Side chains at a loop site on nicotinamide riboside kinase 1

A methionine stood in a stretch of loop on nicotinamide riboside kinase 1 from Staphylinoidea, offering a binder a long, flexible, nonpolar side chain to gather around. The site on this target was made of loops, and it also held a tryptophan, some prolines and several acidic residues. Our binder was a minibinder of 94 residues. All the structures and effects we will discuss came from computation, and none was measured in an experiment.

The target sequence: MPAKKLLVVGISGVTCGGKSTLARNLQEKYPDATVISQDDYFLDVMDPRHTWIEELDHINFDILSSLDMERMLSDAKELMELTTGILIIEGFSIFNCRHIEELCNLKYFFKLKKEVCRERRSRREYDPPDCPGYFDRCVWPEHIEQLKEVERTVEGVTYFENVESDHALEAVLKDVRRESE

The starting binder: PSFEDIFFNEKGMLDEELLVNSPPVRFILGYYARKALKIVAKRKGIKISKERLEERAEEIMEEFVEKYGDKIFTKEEAKEFFKFLDEVVEKKLQ

A model of the two together, with the target as the first chain:
Amino acid sequence: MPAKKLLVVGISGVTCGGKSTLARNLQEKYPDATVISQDDYFLDVMDPRHTWIEELDHINFDILSSLDMERMLSDAKELMELTTGILIIEGFSIFNCRHIEELCNLKYFFKLKKEVCRERRSRREYDPPDCPGYFDRCVWPEHIEQLKEVERTVEGVTYFENVESDHALEAVLKDVRRESE
Amino acid sequence: PSFEDIFFNEKGMLDEELLVNSPPVRFILGYYARKALKIVAKRKGIKISKERLEERAEEIMEEFVEKYGDKIFTKEEAKEFFKFLDEVVEKKLQ
Repeated sequence: MPAKKLLVVGISGVTCGGKSTLARNLQEKYPDATVISQDDYFLDVMDPRHTWIEELDHINFDILSSLDMERMLSDAKELMELTTGILIIEGFSIFNCRHIEELCNLKYFFKLKKEVCRERRSRREYDPPDCPGYFDRCVWPEHIEQLKEVERTVEGVTYFENVESDHALEAVLKDVRRESE
Repeated sequence: PSFEDIFFNEKGMLDEELLVNSPPVRFILGYYARKALKIVAKRKGIKISKERLEERAEEIMEEFVEKYGDKIFTKEEAKEFFKFLDEVVEKKLQ
């Protein structure tokens, strides 16, 4: 094969912000695109690497050390060898992993107001379920720290603040077409 | 299929004994009890509310702890718990 132009699209952001919807919609436009999701890499609940939050009586799932990021990186690199066109890397903290962030040609980040995020998350089921106070004491503070780190250290991120998925998709498609020329 | 097969086959689960800083045993037991109840309920077409599911999972966990203790949760103790789930989960859904 001649030299191929692989485009790596990173989609990050707040929980319930639209990351997976954007990834799915982009894949509908580019059926040969491959998606790798950070949600598939959570450590098993028995893994001793988990951080316990005493006051919540719950595991902190919202930090990088709750995920097998070495395996995710390895799988992402393998997919880069197998994928022509577009590879989509999606996850709430993928840009907080330097080795993953460095793979991305295009980078997008969903932001929500806290109460919008709370409302959307309250409608989803999680296993284990959120304990009382989990959103306010864990999910949101961890997201804010992750967002601050991304804003400070990661270049070239397009931020979608309270943006509907159709508008986000339109913006991403414009960028993808420009890179594919 | 047994719950050992289900839980150890899905993702290549723990091959090593748990370390000292693992999550509290009761959290682990609760997690797998809830998963087992959901699996059997779906397989048998049983509807169960979130609240009832939590209640049954708590019952399973307390019965296991009463019988076997809540000591350090090793791979061997995980196997014992999964065998316990094979024995009790259907009954808890009746």

In the starting model, the binder's second helix made most of the contacts. Its P23 lay against target I59 and its P24 against target W52, while its F27 reached W52, H58, I59 and P128. Binder Y31 rested on V45, D127 and P128, and binder Y32 hydrogen-bonded to D44 while touching V45 and M46. That methionine, target M46, was also met by binder I28 and by the binder's loop residues L14 and F73. Farther along the helix, R34 and K38 formed salt bridges with target D127. Each mutant was made from the running best and compared with it, beginning with this design.

The mutant P23W was predicted to bind worse. The proline, near the start of the second helix, had touched target I59, whereas the tryptophan version could not be placed on the target with confidence. Proline is compact and suits the first turn of a helix, so a large indole may have crowded the site or unsettled that turn. The starting design remained the running best.

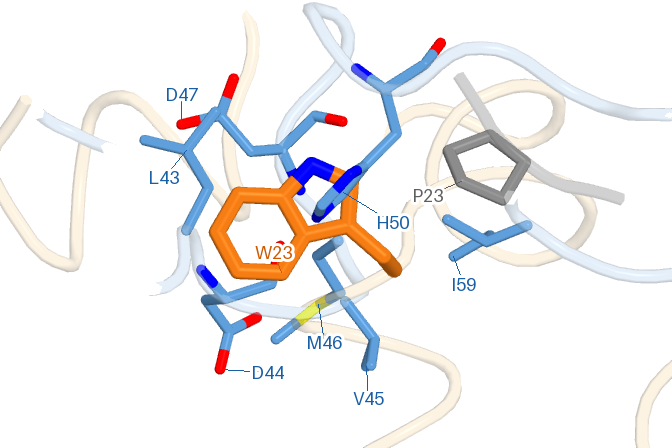
P23W laid onto the earlier design's pose near target M46, D47, H50 and I59, with the old side chain in gray, the new one in orange and target residues in blue. Only one of the repeated predictions is pictured each time, with dashes for its possible hydrogen bonds; the text counts only contacts that most of the models share.

With K38E, predicted binding was essentially unchanged. The lysine on the second helix had formed a salt bridge with target D127, and the glutamate made no lasting contact. We might have expected a penalty for reversing a charge beside an aspartate, but binder K35, a turn away, took up a salt bridge with D127, and binder F27 gained contact with V45. The neighboring lysine plausibly covered the loss. The replacement was not kept.

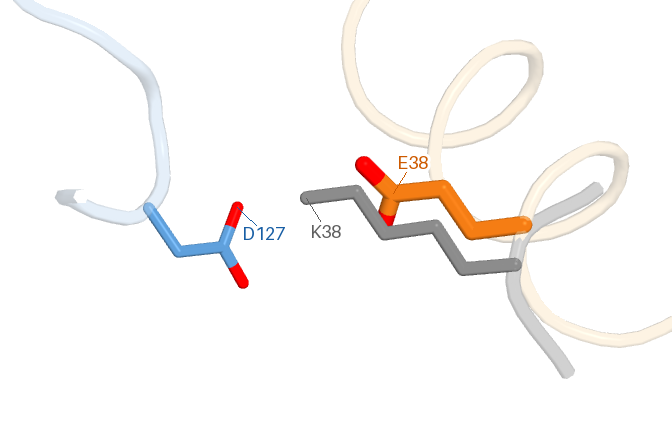
Binder position 38 in K38E, shown with target D127.

I28V also left predicted affinity about where it was. Isoleucine at this position in the second helix lay against target M46, and valine did the same. Both are nonpolar and branched at the beta carbon, and the contact apparently did not need isoleucine's extra carbon. Isoleucine stayed.

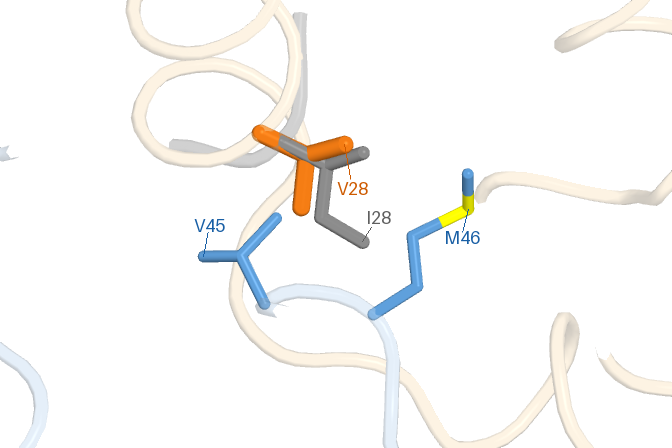
The I28V replacement beside target V45 and M46.

For G12N, the predicted effect was positive. The glycine, in a binder loop ahead of the second helix, had made no steady contact with the target, and the asparagine settled against target D44. Elsewhere, binder F27 gained contact with V45, while binder L14 lost its contact with M46. The new contact may have helped, but giving up glycine also restricts a backbone, and this comparison could not separate the two effects. G12N became the running best.

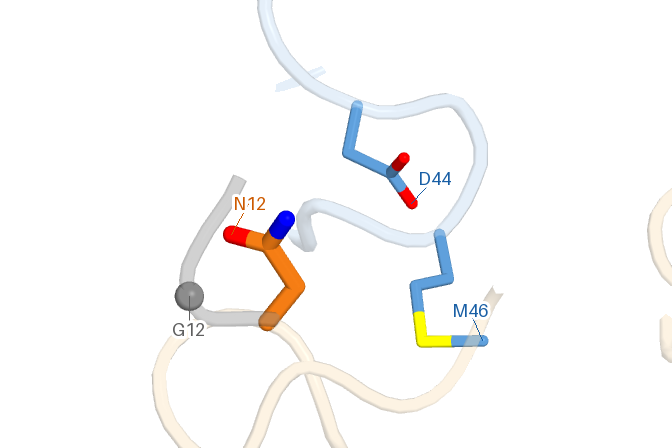
G12N near target D44 and M46, with the old binder laid onto the new pose.

Predicted affinity fell sharply with Y31K. From the second helix, the tyrosine had spanned target V45, D127 and P128, and with lysine there was no reliable model of the complex. A positive charge near D127 might sound attractive, but a thin, flexible chain probably could not replace a broad ring lying against valine and proline. The tyrosine was retained.

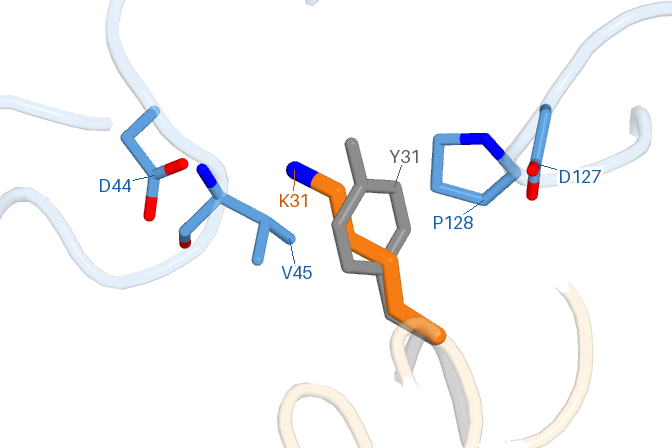
Y31K laid onto the earlier design's pose, with target D44, V45, D127 and P128.

N12K was neither superior nor inferior by the score. The asparagine's contact with target D44 disappeared, the lysine found no steady partner, and binder P23 lost a contact it had been making with W52. This helps us interpret G12N: if lysine served about as well without touching D44, that contact was unlikely to be the whole benefit. Having something other than glycine in the loop may have mattered more. The running best kept its asparagine.

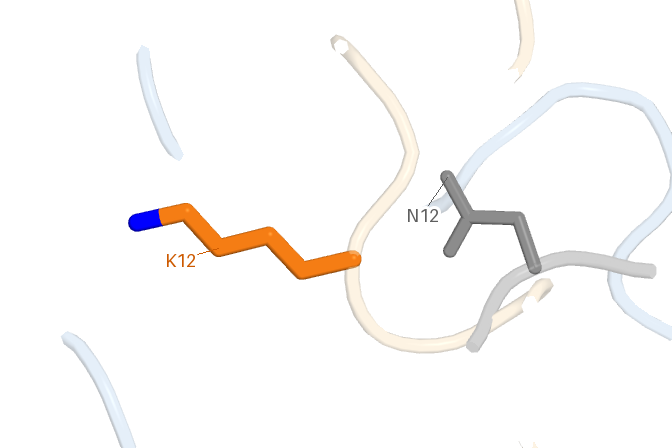
N12K with the old binder laid onto the new pose, where no target residue is close enough to be drawn.

Y31L was predicted to bind far worse. The tyrosine's contacts with target V45, D127 and P128 gave way to a complex whose arrangement was uncertain. Leucine is nonpolar, so lysine's charge could hardly be the common explanation at this position. Both replacements lacked the flat ring and its hydroxyl, which suggested that the site favored tyrosine's shape and reach, although the ring and hydroxyl were not tested separately. Leucine was discarded.

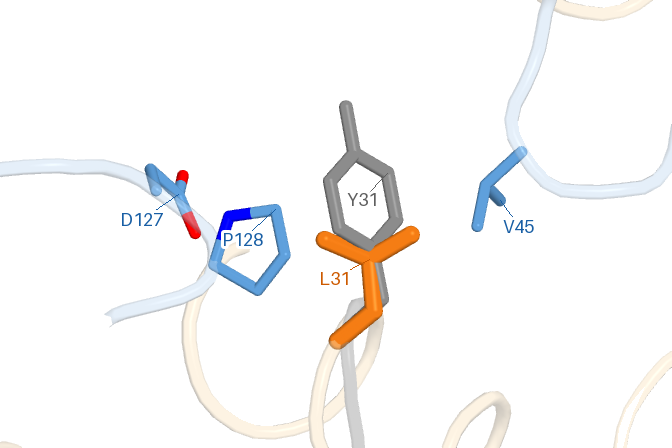
The Y31L replacement facing target V45, D127 and P128.

The predicted effect of K35R was neutral. In the running best, this lysine on the second helix only grazed target D127, and arginine did no more. Elsewhere, binder M13 came against D44, and binder K11 came close to target R71, a pairing of like charges. Exchanging one long, positive side chain for another at the margin seemed to matter little, and it was not carried forward.

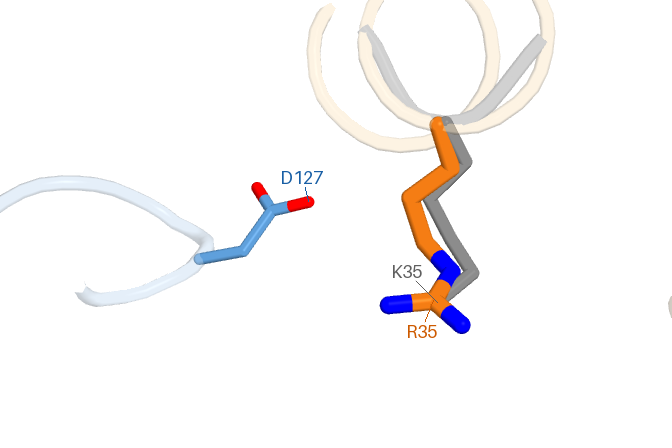
Binder position 35 in K35R, drawn with target D127.

F27G greatly reduced predicted binding. In the running best, this phenylalanine had reached from the second helix to target V45, W52, H58, I59 and P128, joining parts of the site that are far apart in sequence. The glycine version had no dependable placement on the target. Removing the ring presumably left a gap amid these largely nonpolar surfaces, and glycine may also have weakened the helix. Phenylalanine stayed.

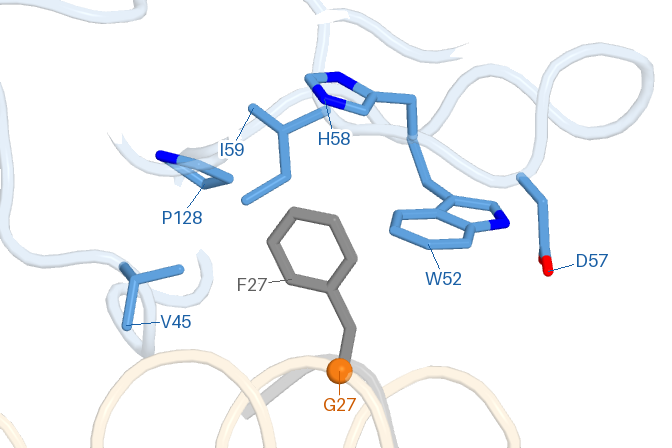
F27G laid onto the earlier design's pose, among target V45, W52, D57, H58, I59 and P128.

E54I was far inferior by the score. The glutamate belonged to the binder's third helix and only brushed target P129, yet with isoleucine the complex could no longer be modelled confidently. So faint a contact does not explain the result. The glutamate may have supported the binder's own fold, but that is conjecture. The replacement was dropped.

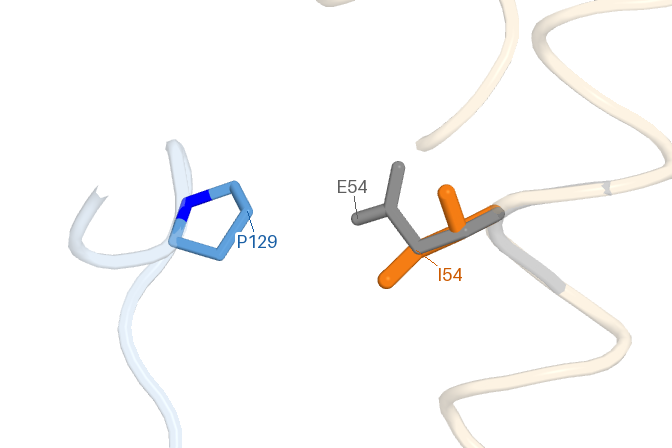
E54I laid onto the earlier design's pose near target P129.

S22R made no appreciable difference to predicted binding. The serine, in the loop just before the second helix, had lightly touched target M46 and P48. Arginine kept only a glancing contact with P48, and binder R34 lost its contact with P129. There appeared to be room for a long, charged side chain here, but little for it to engage, and the serine remained.

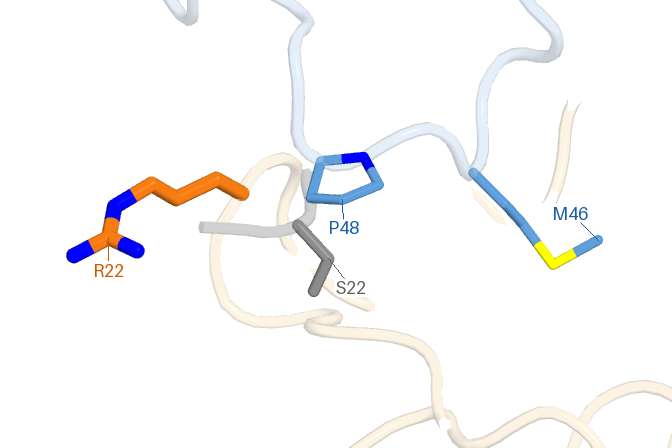
The S22R replacement next to target M46 and P48.

With I28M, predicted affinity fell. Isoleucine had rested on target M46, whereas the methionine mutant yielded no trustworthy pose from which to read contacts. Since valine had been tolerated in the starting design, nonpolar character alone seemed insufficient. A short, branched side chain probably fitted this part of the helix face better than a longer, more flexible one. The running best did not change.

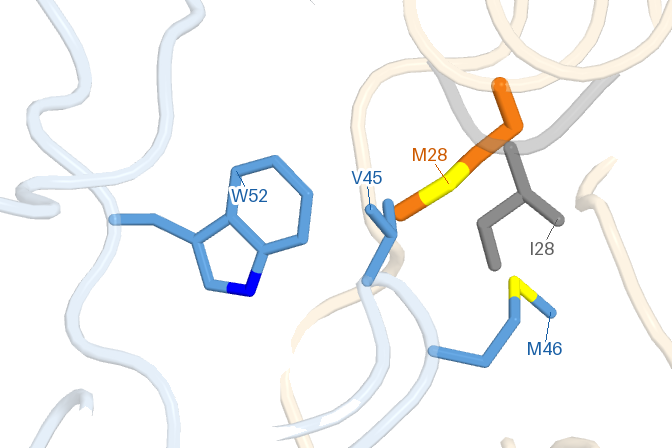
I28M shown with target V45, M46 and W52.

The predicted effect of P23L was strongly negative. In the running best, the proline touched target M46, W52 and I59, and with leucine the binder's position became uncertain. Leucine and tryptophan are both larger than proline, and both lack its constraint on the backbone. Either a tight space or a need for a rigid start to the helix would fit the two results. Proline was kept.

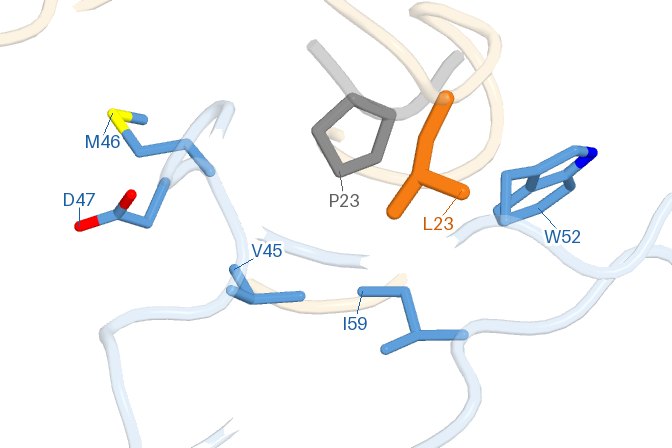
P23L laid onto the earlier design's pose, with target V45, M46, D47, W52 and I59.

N21L was predicted to bind about as well as the running best. The asparagine, in the loop leading into the second helix, had made only marginal contact with target P48, and leucine had no steady contact at all. A nonpolar side chain presumably offered nothing where it met no target surface, and it was not adopted.

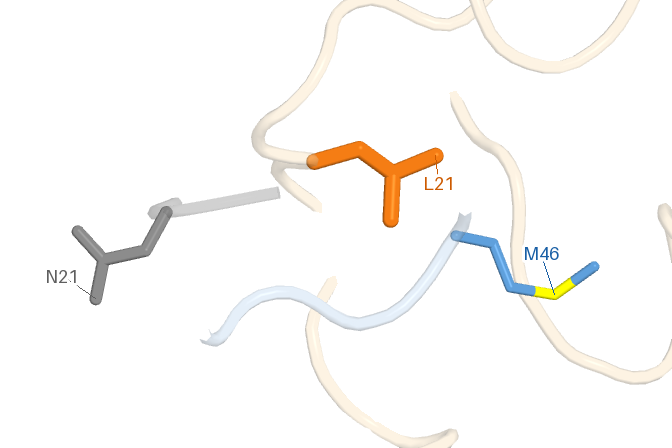
N21L near target M46, with the old binder laid onto the new pose.

D15T greatly improved predicted binding. The aspartate, in the same binder loop as N12, had made no steady target contact, and the threonine lay against target P48. Next door, binder L14 regained its contact with M46 and formed a backbone-to-backbone hydrogen bond with it. Binder F27 picked up F61 and let go of V45, while binder P23 lost I59. Threonine's methyl group suits a proline ring, and removing a negative charge near target D44 and D47 may also have let the loop settle closer. This mutant became the running best.

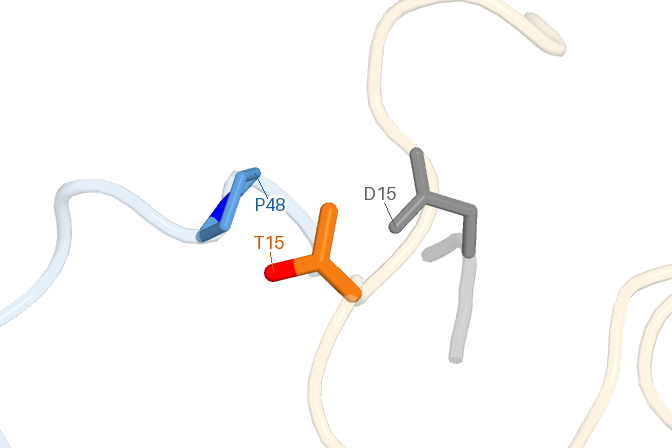
D15T beside target P48, with the old binder laid onto the new pose.

The best design overall was therefore G12N+D15T, which was far superior to the start by the score and had a confidently predicted interface.

Its sequence: PSFEDIFFNEKNMLTEELLVNSPPVRFILGYYARKALKIVAKRKGIKISKERLEERAEEIMEEFVEKYGDKIFTKEEAKEFFKFLDEVVEKKLQ

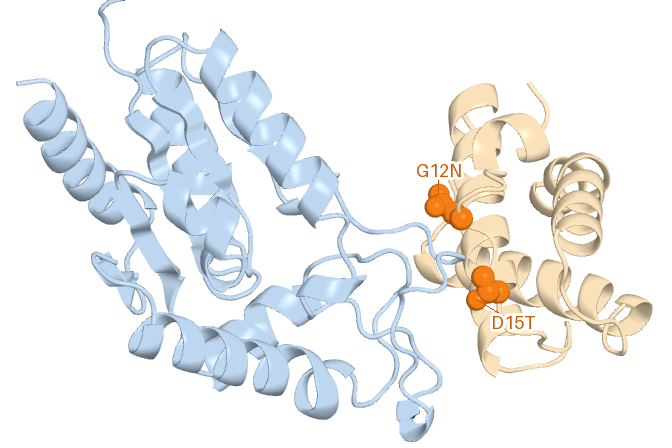
The whole final complex, with the target in pale blue, the binder in pale orange and the side chains changed from the start as orange spheres.

Both retained replacements lay in one binder loop, which now ran along the target. Binder N12 touched D44 and made a backbone hydrogen bond with D47, M13 and L14 met M46, and T15 rested on P48.

What, then, did this target want? The predictions favored a helix carrying aromatic rings at binder positions 27 and 31, with phenylalanine among target W52, H58, I59, F61 and P128, and tyrosine across V45, D127 and P128. They favored proline at binder position 23, beside W52, and a short, branched, nonpolar residue at 28, against M46. Binder P24, Y32, R34 and F73 also held contacts in the final model, although they were never varied. Positive side chains paired with target D127, but K38 was individually dispensable, and binder positions 21, 22 and 35 tolerated the replacements tried.

In the binder's loop, the predictions favored asparagine or lysine over glycine at 12, and especially threonine over aspartate at 15, with the backbone between them pairing with the target's loop at M46. They argued against enlarging position 23, putting methionine at 28, removing the ring at 27 or 31, and replacing E54 with isoleucine, however peripheral that glutamate looked.